Interviewer: The target is a bacterial protein containing a phosphotyrosine protein phosphatase I domain. The site spans helices, loops and neighbouring strands, and the binder is an antibody Fv.

Target: MKNRYYVLFLCTANSARSLMGEALVNAMAVERLRAFSAGSHPAGQVHPVTAQVLERAGLPTTNLRSKSWEEFAHSSARKMDLIITVCDQAAGEACPTWPGHPVRVHWSIPDPARVDGTPEQIQEAFTAALKTLQQRISQLLALPLETLDSVAAKSCIEQLGQKREPSTNPLPCP

Starting binder: VH: QVQLVQSGAEVKKPGASVKVSCKASGYKEKAALLHWVRQAPGQGLEWMGYINRLFGQWKYNEKFRGKATMTSDTSASTAYMELSSLRSDDTAVYYCARYDYQLNGLGYWGQGTTVTVSS VL: DIVMTQSPSTLSASVGDRVTITCKASQDIDYELAWYQQKPGKAPKLLISDASILQSGVPSRFSGSGSGTEFTLTISSLQPDDFATYFCQQSDVYPWTFGQGTKLEIK

A model of the two together, with the target as the first chain:
């Protein structure tokens, strides 16, 4: 069993949701988990509103970057334990064979960058995506990830992405 | 630009306590995952622990549990480390350092605070 | 605790030399290794993280390699500014631990 659990968040552009996941895990995980993010067709830059909402939440934004998932797919790349796709487009794309055979799950998150509206409405959409990810990551950190086998891990972790509203008593998977 | 400024040198007698401060300036993030590292004279570096002010998290190196107490000020810019029941082998330079998540390293260091414990 | 053992403890070299410092971990730490430079009276400075990732502003003559239990820091052509003490540090297992240091001295 590894002492650090490696998580890769994937989205097509790697400019909003996947970067939020990276930032949240790395701030919340108390060195237990380490997160990365990438895109299938990276935008090449962090969306400005992503940076704004992370900074407002007190989350570090230094050195966040939009990057290709190829950095994590080559044979000498760090082996991920878990891959989470956070947008539906990336979940449907043909992905590389990942080294280490990570557990692969999908957490559908509405694209905040597609919201039309006032600057306040746009910021609300990005804040909502951040809050959704924070809730799911809090539940992820409550799981005994270090001891779950891959079948149990896939089942438990994927269930977290299927709940869009707070549960009064969510049961942790075994 | 992140800058960590520590309190000045301290000379203490055995049995006393000391509180070292570390003030962070010039950074935007509220999350401060501050680590403390000591260096005895002519020796290497020893990790003492960390405190994460954003999430109320902490971890001590077990060899310093009971000796060191890490806290943060509600003003959100200053962290403290208190050393109790000082002995001569607590003589060292004490550093605060900020962990940089993307770099996976201690990217920013205070200038160090020399604590001298002598009879 | 993971013991980090550096070699050599002291290294004498001349400006222009190529030097290599090694760091051995007592157990597999994957790529969870950083290198720091410390000059007398100064705080350590992060040079390399994740075994081989050079920090911004660090000269390209510095490089790192290795994984698992053995790691190296290489300086390809020593400059006067490089005479310092170098520490490796693992971040895989708490407590985080440093190597004992390698003092690089001018010959």
């Amino acid at each position: 069993m590894k002492n650090r659990y490696y998580v890769l968040f994937l989205c097509t552009a790697n400019s909003a949701r996947s970067l939020m996941g990276e930032a949240l895990v790395n701030a919340m995980a108390v060195e237990r988990l380490r997160a990365f993010s990438a895109g299938s067709h990276p935008a090449g830059q962090v969306h400005p509103v992503t940076a704004q909402v992370l900074e407002r939440a007190g989350l570090p934004t230094t050195n966040l970057r939009s990057k290709s998932w190829e950095e994590f797919a080559h044979s000498s790349a760090r082996k991920m334990d878990l891959i989470i796709t956070v947008c539906d487009q990336a979940a449907g794309e043909a992905c590389p064979t990942w080294p280490g055979h990570p557990v692969r799950v999908h957490w559908s998150i509405p694209d905040p960058a597609r919201v039309d509206g006032t600057p306040e409405q746009i910021q609300e959409a990005f804040t909502a995506a951040l809050k959704t990810l924070q809730q799911r990551i809090s539940q992820l950190l409550a799981l005994p990830l270090e001891t779950l086998d891959s079948v149990a891990a896939k089942s438990c972790i994927e269930q977290l992405g299927q709940k869009r509203e707070p549960s009064t008593n969510p049961l942790p998977c075994p | 630009q992140v800058q960590l400024v520590q309190s000045g040198a301290e000379v203490k007698k055995p049995g006393a306590s000391v509180k070292v401060s570390c003030k962070a300036s010039g950074y935007k993030e509220k999350a401060a995952l501050l680590h403390w590292v000591r260096q005895a004279p002519g020796q290497g570096l020893e990790w003492m622990g960390y405190i994460n002010r954003l999430f109320g998290q902490w971890k001590y190196n077990e060899k310093f549990r009971g000796k060191a107490t890490m806290t943060s000020d509600t003003s959100a810019s200053t962290a403290y480390m208190e050393l109790s029941s000082l002995r001569s082998d607590d003589t060292a330079v004490y550093y605060c350092a900020r962990y940089d998540y993307q770099l996976n390293g201690l990217g920013y260091w205070g200038q160090g605070t020399t604590v001298t414990v002598s009879s | 605790d993971i013991v980090m053992t550096q070699s050599p403890s002291t290294l004498s070299a001349s400006v222009g030399d190529r030097v290599t410092i090694t760091c051995k971990a007592s157990q597999d730490i994957d790529y969870e290794l950083a290198w720091y430079q410390q000059k007398p009276g100064k705080a350590p400075k992060l040079l390399i993280s994740d075994a081989s990732i050079l920090q911004s502003g660090v000269p390209s003559r510095f490089s790192g390699s290795g994984s698992g239990t053995e790691f190296t820091l290489t300086i390809s052509s020593l400059q006067p500014d490089d005479f310092a003490t170098y520490f490796c540090q693992q971040s895989d297992v708490y407590p985080w631990t440093f190597g004992q240091g390698t003092k690089l001295e001018i010959k």

Designer: Every structure and binding change here is a computed prediction, not a measurement. H: and L: mark the binder's heavy and light chains, target residues have no prefix, and numbering is sequential along each chain.

Interviewer: What happens to affinity when H:Asn104→Asp is introduced?

Designer: The asparagine hydrogen-bonds to Arg4 and rests against Arg34. Predicted affinity falls, so the start remains the working design. Aspartate forms salt bridges with both arginines, but these may not repay the cost of stripping water from its charge.

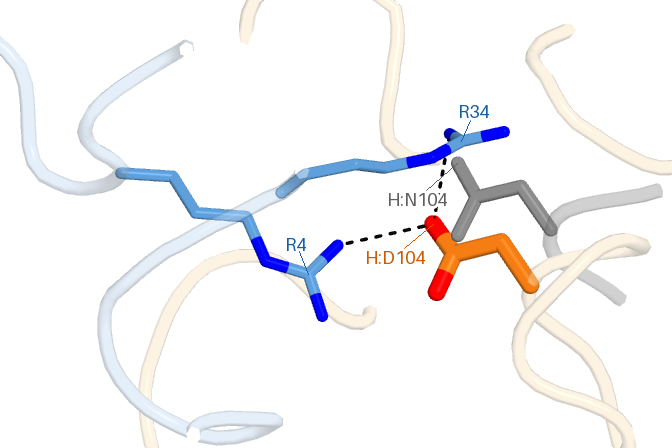
H:Asn104→Asp beside Arg4 and Arg34, with the old side chain gray, the new one orange and target residues blue. These views use one predicted model apiece and draw its polar contacts as dashes; only those that persist from model to model count as bonds in the text.

Interviewer: What follows from H:Leu33→His with L:Ser91→Tyr?

Designer: The originals only graze Glu31 and Arg4, respectively. Decline is the prediction, and a large one. No reliable pose emerges. Bulkier rings might crowd the interface, but neither mutation can be singled out.

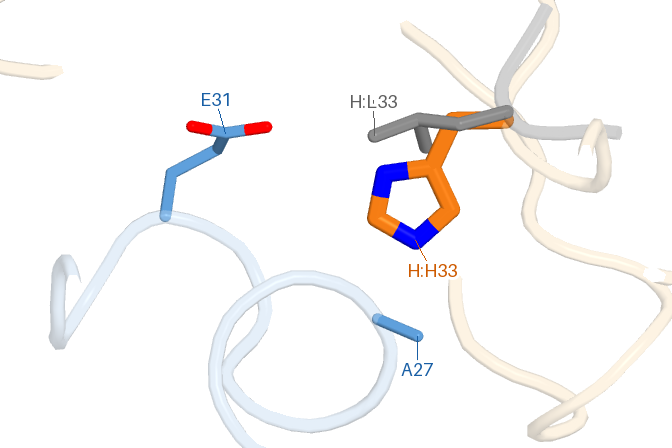
H:Leu33→His near Ala27 and Glu31, overlaid on the earlier pose.

Interviewer: How would H:Asp100→Glu change engagement?

Designer: The aspartate hydrogen-bonds to Asn63. The mutation strengthens modelled engagement and joins the working design. Glutamate merely brushes Thr62, but H:Leu54 now meets Gly58 and L:Asp30 pairs with Arg78, so the benefit may be indirect.

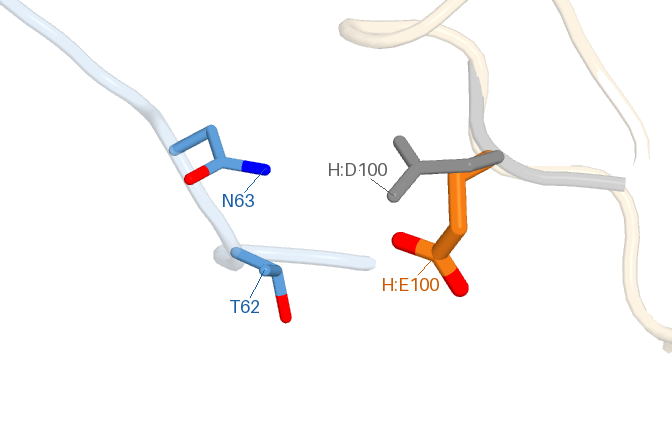
H:Asp100→Glu near Thr62 and Asn63.

Interviewer: What affinity change is expected from H:Asn104→Asp on this new background?

Designer: The asparagine still contacts Arg4 and Arg34. A decrease is predicted again. Both salt bridges form, while L:Asp30 loses Arg78, perhaps because the acids compete around one basic patch.

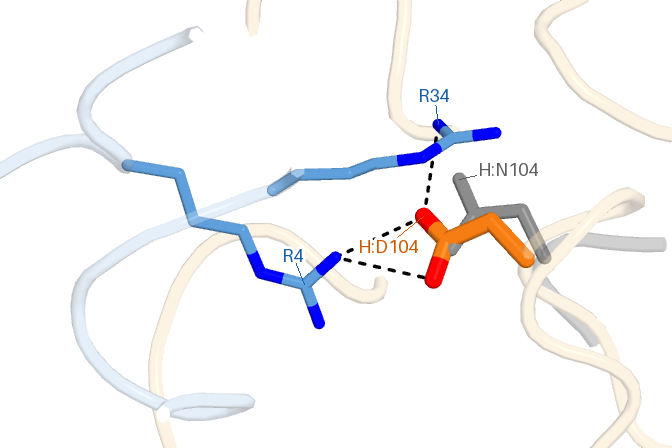
H:Asn104→Asp with Arg4 and Arg34.

Interviewer: What happens with H:Lys59→Tyr?

Designer: The lysine forms a salt bridge with Glu31. Computed affinity falls. Tyrosine finds no lasting contact, suggesting that the charge pair matters.

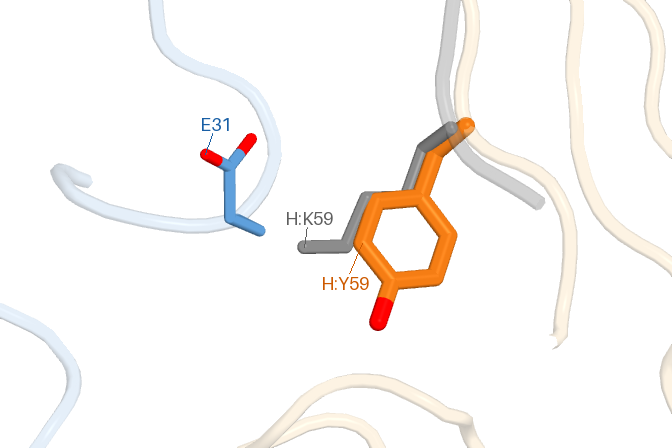
H:Lys59→Tyr near Glu31.

Interviewer: How would you sum up H:Tyr101→Asn?

Designer: The ring lies against Glu22, Ala23, Asn26 and Pro60. A decline in predicted binding. Asparagine hydrogen-bonds to Arg4 and Asn26 and contacts Arg34, but a small polar group probably cannot replace that broad packing.

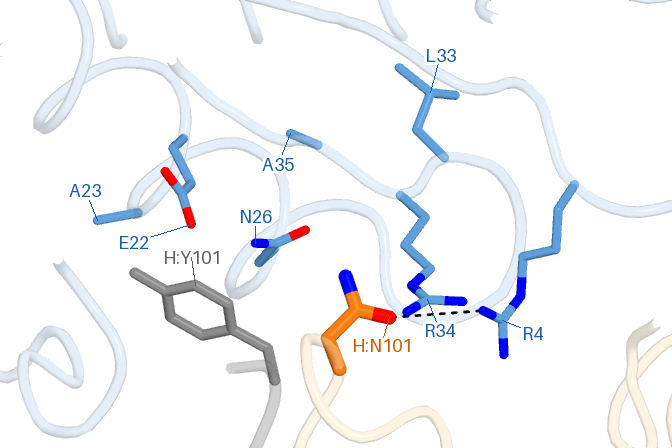
H:Tyr101→Asn amid Arg4, Glu22, Ala23, Asn26 and Arg34.

Interviewer: How would H:Glu29→Pro with H:Gln57→Asn affect engagement?

Designer: In the working design, the glutamate skims Gly58 and the glutamine hydrogen-bonds to Met28's backbone. The pair strengthens predicted engagement, and both are kept. Proline sits against Pro60, while asparagine lightly touches the stretch from Ala27 to Glu31. H:Tyr27 gains hydrogen bonds to Thr61, and H:Tyr50 bonds to Glu31. Proline may steady its loop, though this step cannot divide the credit.

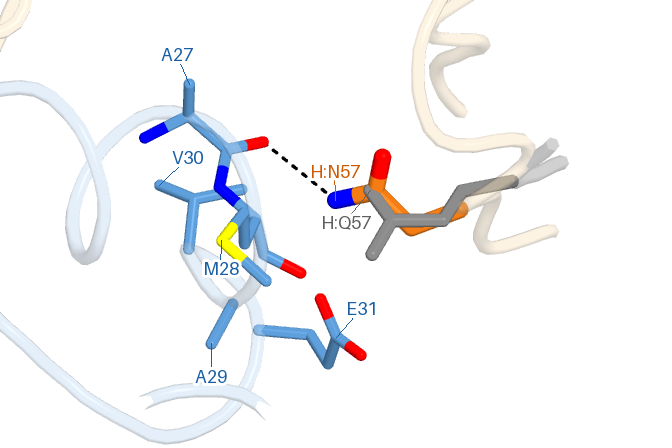
H:Gln57→Asn beside Ala27 through Glu31.

Interviewer: What is expected of H:Asn52→Gln?

Designer: The asparagine hydrogen-bonds to Ala27's backbone. An increase in computed affinity, so this is carried forward. Glutamine keeps that bond, and its extra length may let neighbours settle differently: H:Asn57 meets Val30 and H:Lys59 pairs with Glu31, although some other contacts disappear.

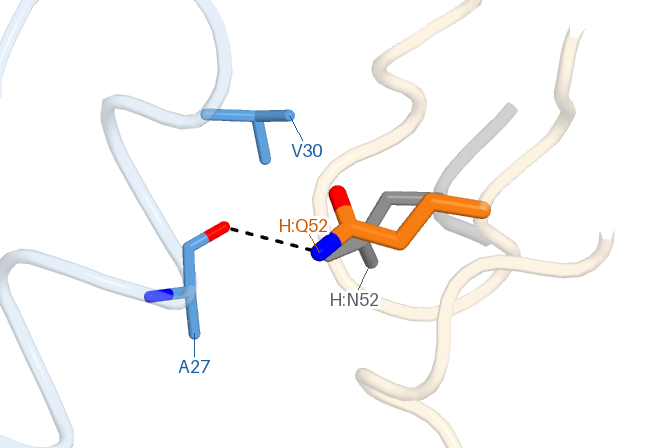
H:Asn52→Gln near Ala27 and Val30.

Interviewer: What does L:Asp92→Tyr do to affinity?

Designer: The aspartate grazes Asn3, Arg4 and Tyr6. Predicted affinity holds about steady, and the mutation is set aside. Tyrosine leans on Asn3 and Arg4, apparently adding little.

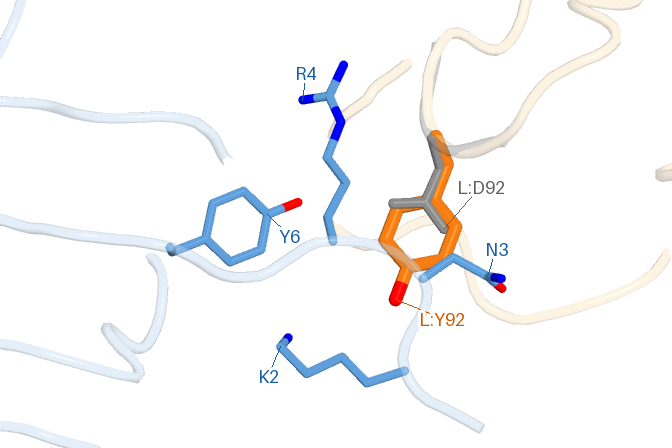
L:Asp92→Tyr near Lys2, Asn3, Arg4 and Tyr6.

Interviewer: Briefly, what comes of H:Leu103→Gln with L:Ser91→Tyr?

Designer: The leucine brushes Asn63, and the serine's backbone hydrogen-bonds to Arg4. A predicted decline. Both contacts survive, so they don't explain it. Both steps containing L:Tyr91 fare worse, but neither isolates it.

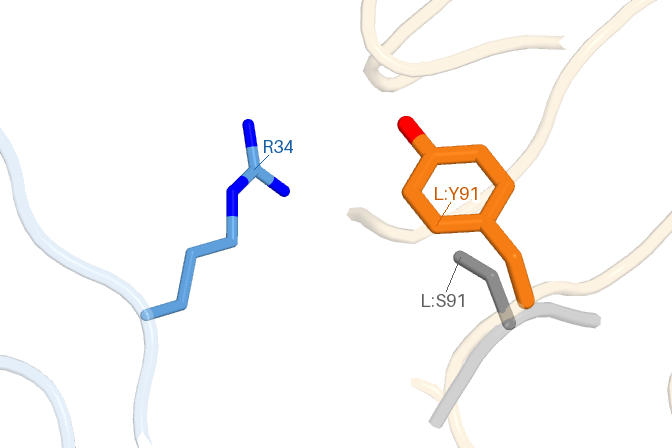
L:Ser91→Tyr near Arg34.

Interviewer: How would H:Tyr50→Arg alter engagement?

Designer: The tyrosine covers Val30 and hydrogen-bonds to Glu31. The mutation weakens modelled engagement. Arginine pairs with Glu31 while H:Lys59 loses that partner, so the binder seems to give up nonpolar packing merely to swap salt bridges.

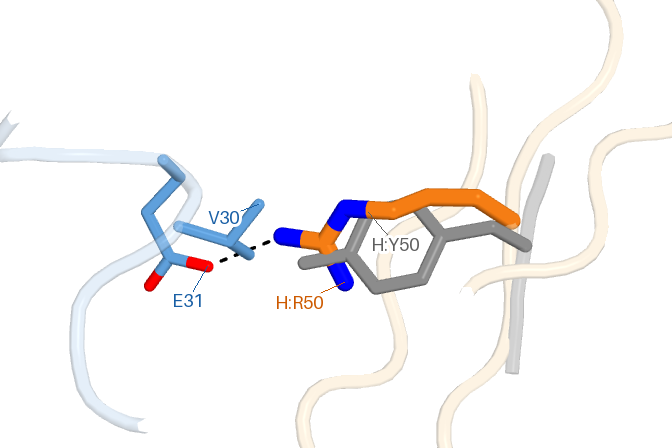
H:Tyr50→Arg beside Val30 and Glu31.

Interviewer: What change is expected from H:Tyr101→Leu with H:Asn104→Asp?

Designer: The tyrosine spans Glu22, Ala23, Asn26 and Pro60, and the asparagine rests on Arg34. A decrease in predicted affinity. Leucine contacts Asn26 and Arg34, and aspartate pairs with Arg34. H:Tyr50 and H:Lys59 both lose their bonds to Glu31, which may account for the drop.

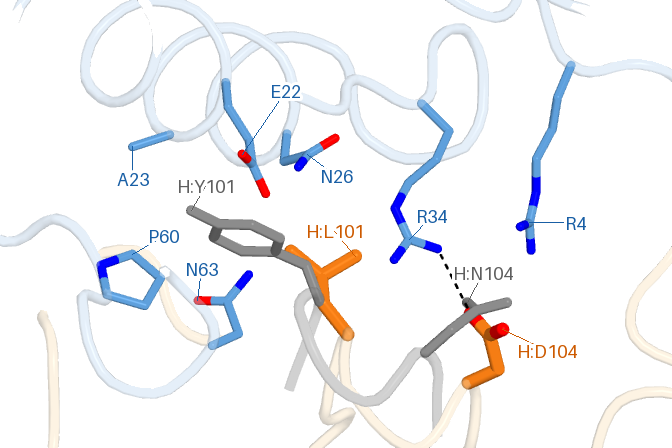
H:Tyr101→Leu and H:Asn104→Asp amid Arg4, Glu22, Asn26, Arg34 and Pro60.

Interviewer: What happens when H:Asn104→Asp accompanies L:Asp92→Tyr?

Designer: Beforehand, H:Asn104 touches Arg34, and L:Asp92 skims Asn3, Arg4 and Tyr6. Computed affinity stays roughly level, so neither is kept. The new aspartate bridges to Arg4 and Arg34, and tyrosine lies against Asn3 and Arg4. Tyrosine may offset the acid's cost, but that is uncertain.

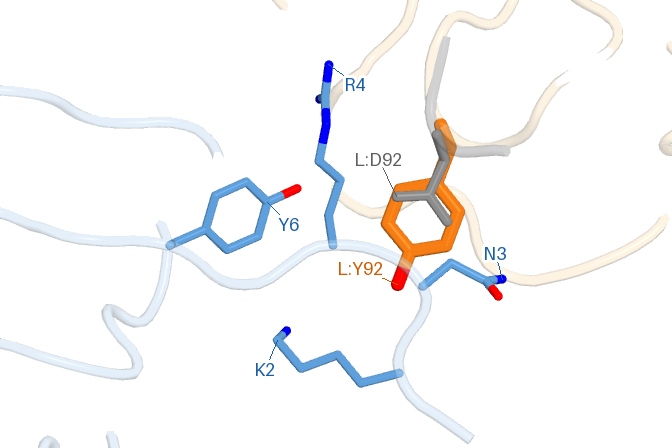
L:Asp92→Tyr with Lys2, Asn3, Arg4 and Tyr6.

Interviewer: What is the effect of H:Leu54→Phe with L:Glu32→Asp?

Designer: The leucine meets Gly58, while the glutamate bonds to Tyr6, Arg34 and Arg78. Essentially none is predicted. Phenylalanine only grazes Ala57, while aspartate keeps the glutamate's partners and adds Arg4. Gains and losses may cancel.

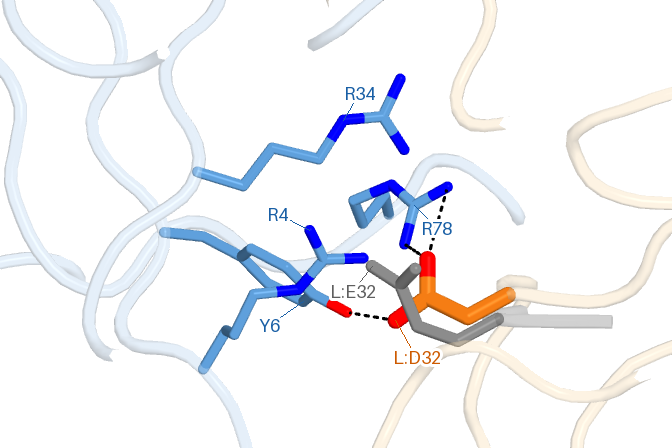
L:Glu32→Asp among Arg4, Tyr6, Arg34 and Arg78.

Interviewer: How would H:Tyr101→Leu alone change engagement?

Designer: The ring still touches Glu22, Ala23, Asn26 and Pro60. Replacing it leaves modelled engagement about unchanged. Leucine fits against Asn26, Ala27 and Pro60, so hydrophobic bulk seems sufficient where asparagine is not. This also points to H:Asp104 as the liability when the two are combined.

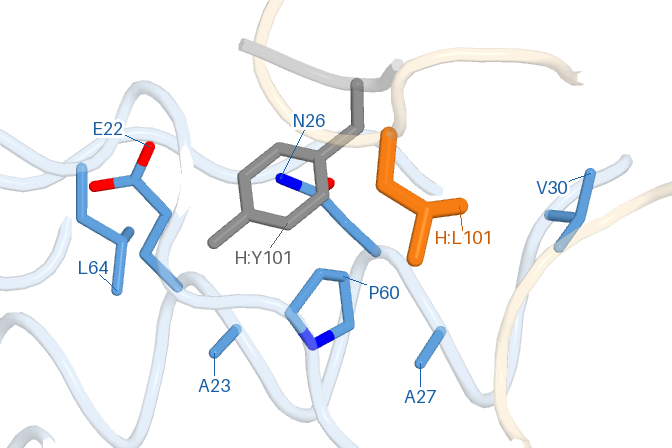
H:Tyr101→Leu amid Glu22, Ala23, Asn26, Ala27 and Pro60.

Interviewer: What affinity change is expected for L:Val93→Ser?

Designer: The valine rests against Asn3. None to speak of is predicted. Serine keeps that contact, which apparently needs no hydrophobic side chain.

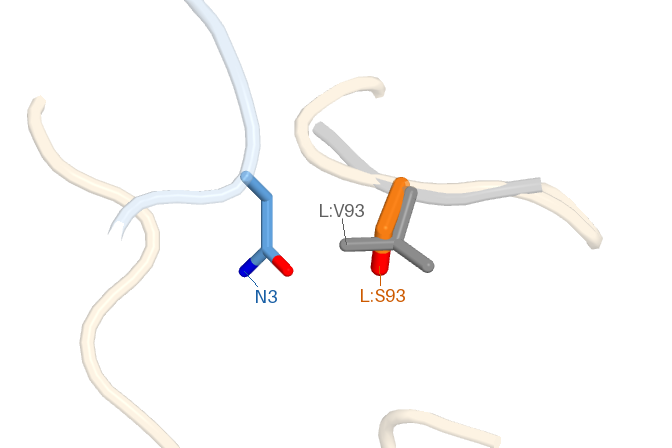
L:Val93→Ser beside Asn3.

Interviewer: What happens with L:Ile29→Val?

Designer: The isoleucine has no persistent target contact. Predicted affinity holds about steady. Valine makes none either, so the trimming probably goes unfelt at the interface.

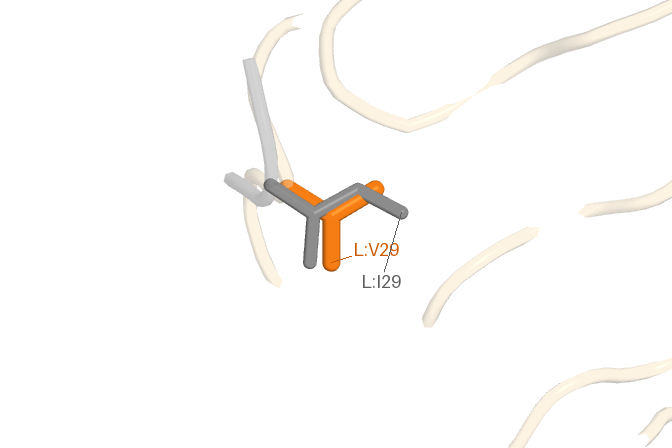
L:Ile29→Val, with no target residue close enough to draw.

Interviewer: Which design comes out best overall?

Designer: The one carrying H:Glu29→Pro, H:Asn52→Gln, H:Gln57→Asn and H:Asp100→Glu. Its predicted binding is far better than the start's, and its interface is modelled with confidence.

Its sequence: VH: QVQLVQSGAEVKKPGASVKVSCKASGYKPKAALLHWVRQAPGQGLEWMGYIQRLFGNWKYNEKFRGKATMTSDTSASTAYMELSSLRSDDTAVYYCARYEYQLNGLGYWGQGTTVTVSS VL: DIVMTQSPSTLSASVGDRVTITCKASQDIDYELAWYQQKPGKAPKLLISDASILQSGVPSRFSGSGSGTEFTLTISSLQPDDFATYFCQQSDVYPWTFGQGTKLEIK

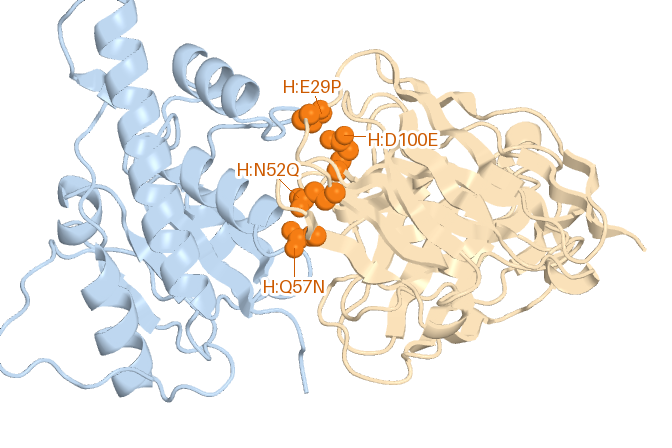
The final complex, with the target pale blue, the binder pale orange and changed side chains as orange spheres.

Interviewer: So what does this target want from a binder?

Designer: The predictions favor heavy-chain packing beside light-chain charge pairing. H:Tyr27 and H:Pro29 lie against Pro60, while the backbones of H:Lys30 and H:Ala31 bond to Gly58. Glutamine is preferred to asparagine at H:52, facing Ala27's backbone, and glutamate to aspartate at H:100, despite little direct contact. H:101 wants hydrophobic bulk, either tyrosine or leucine. Val30 and Glu31 suit the ring of H:Tyr50 and the positive charge of H:Lys59. The acids L:Asp30, L:Glu32 and L:Asp50 together serve the basic patch at Arg34 and Arg78.

The predictions argue against another acid at H:104, a small polar residue at H:101, arginine at H:50 and tyrosine at H:59, with a more tentative warning about tyrosine at L:91. The substitutions at L:29, L:92 and L:93 are tolerated without benefit. Here, an added salt bridge is no assurance of better predicted binding, especially when existing contacts are lost.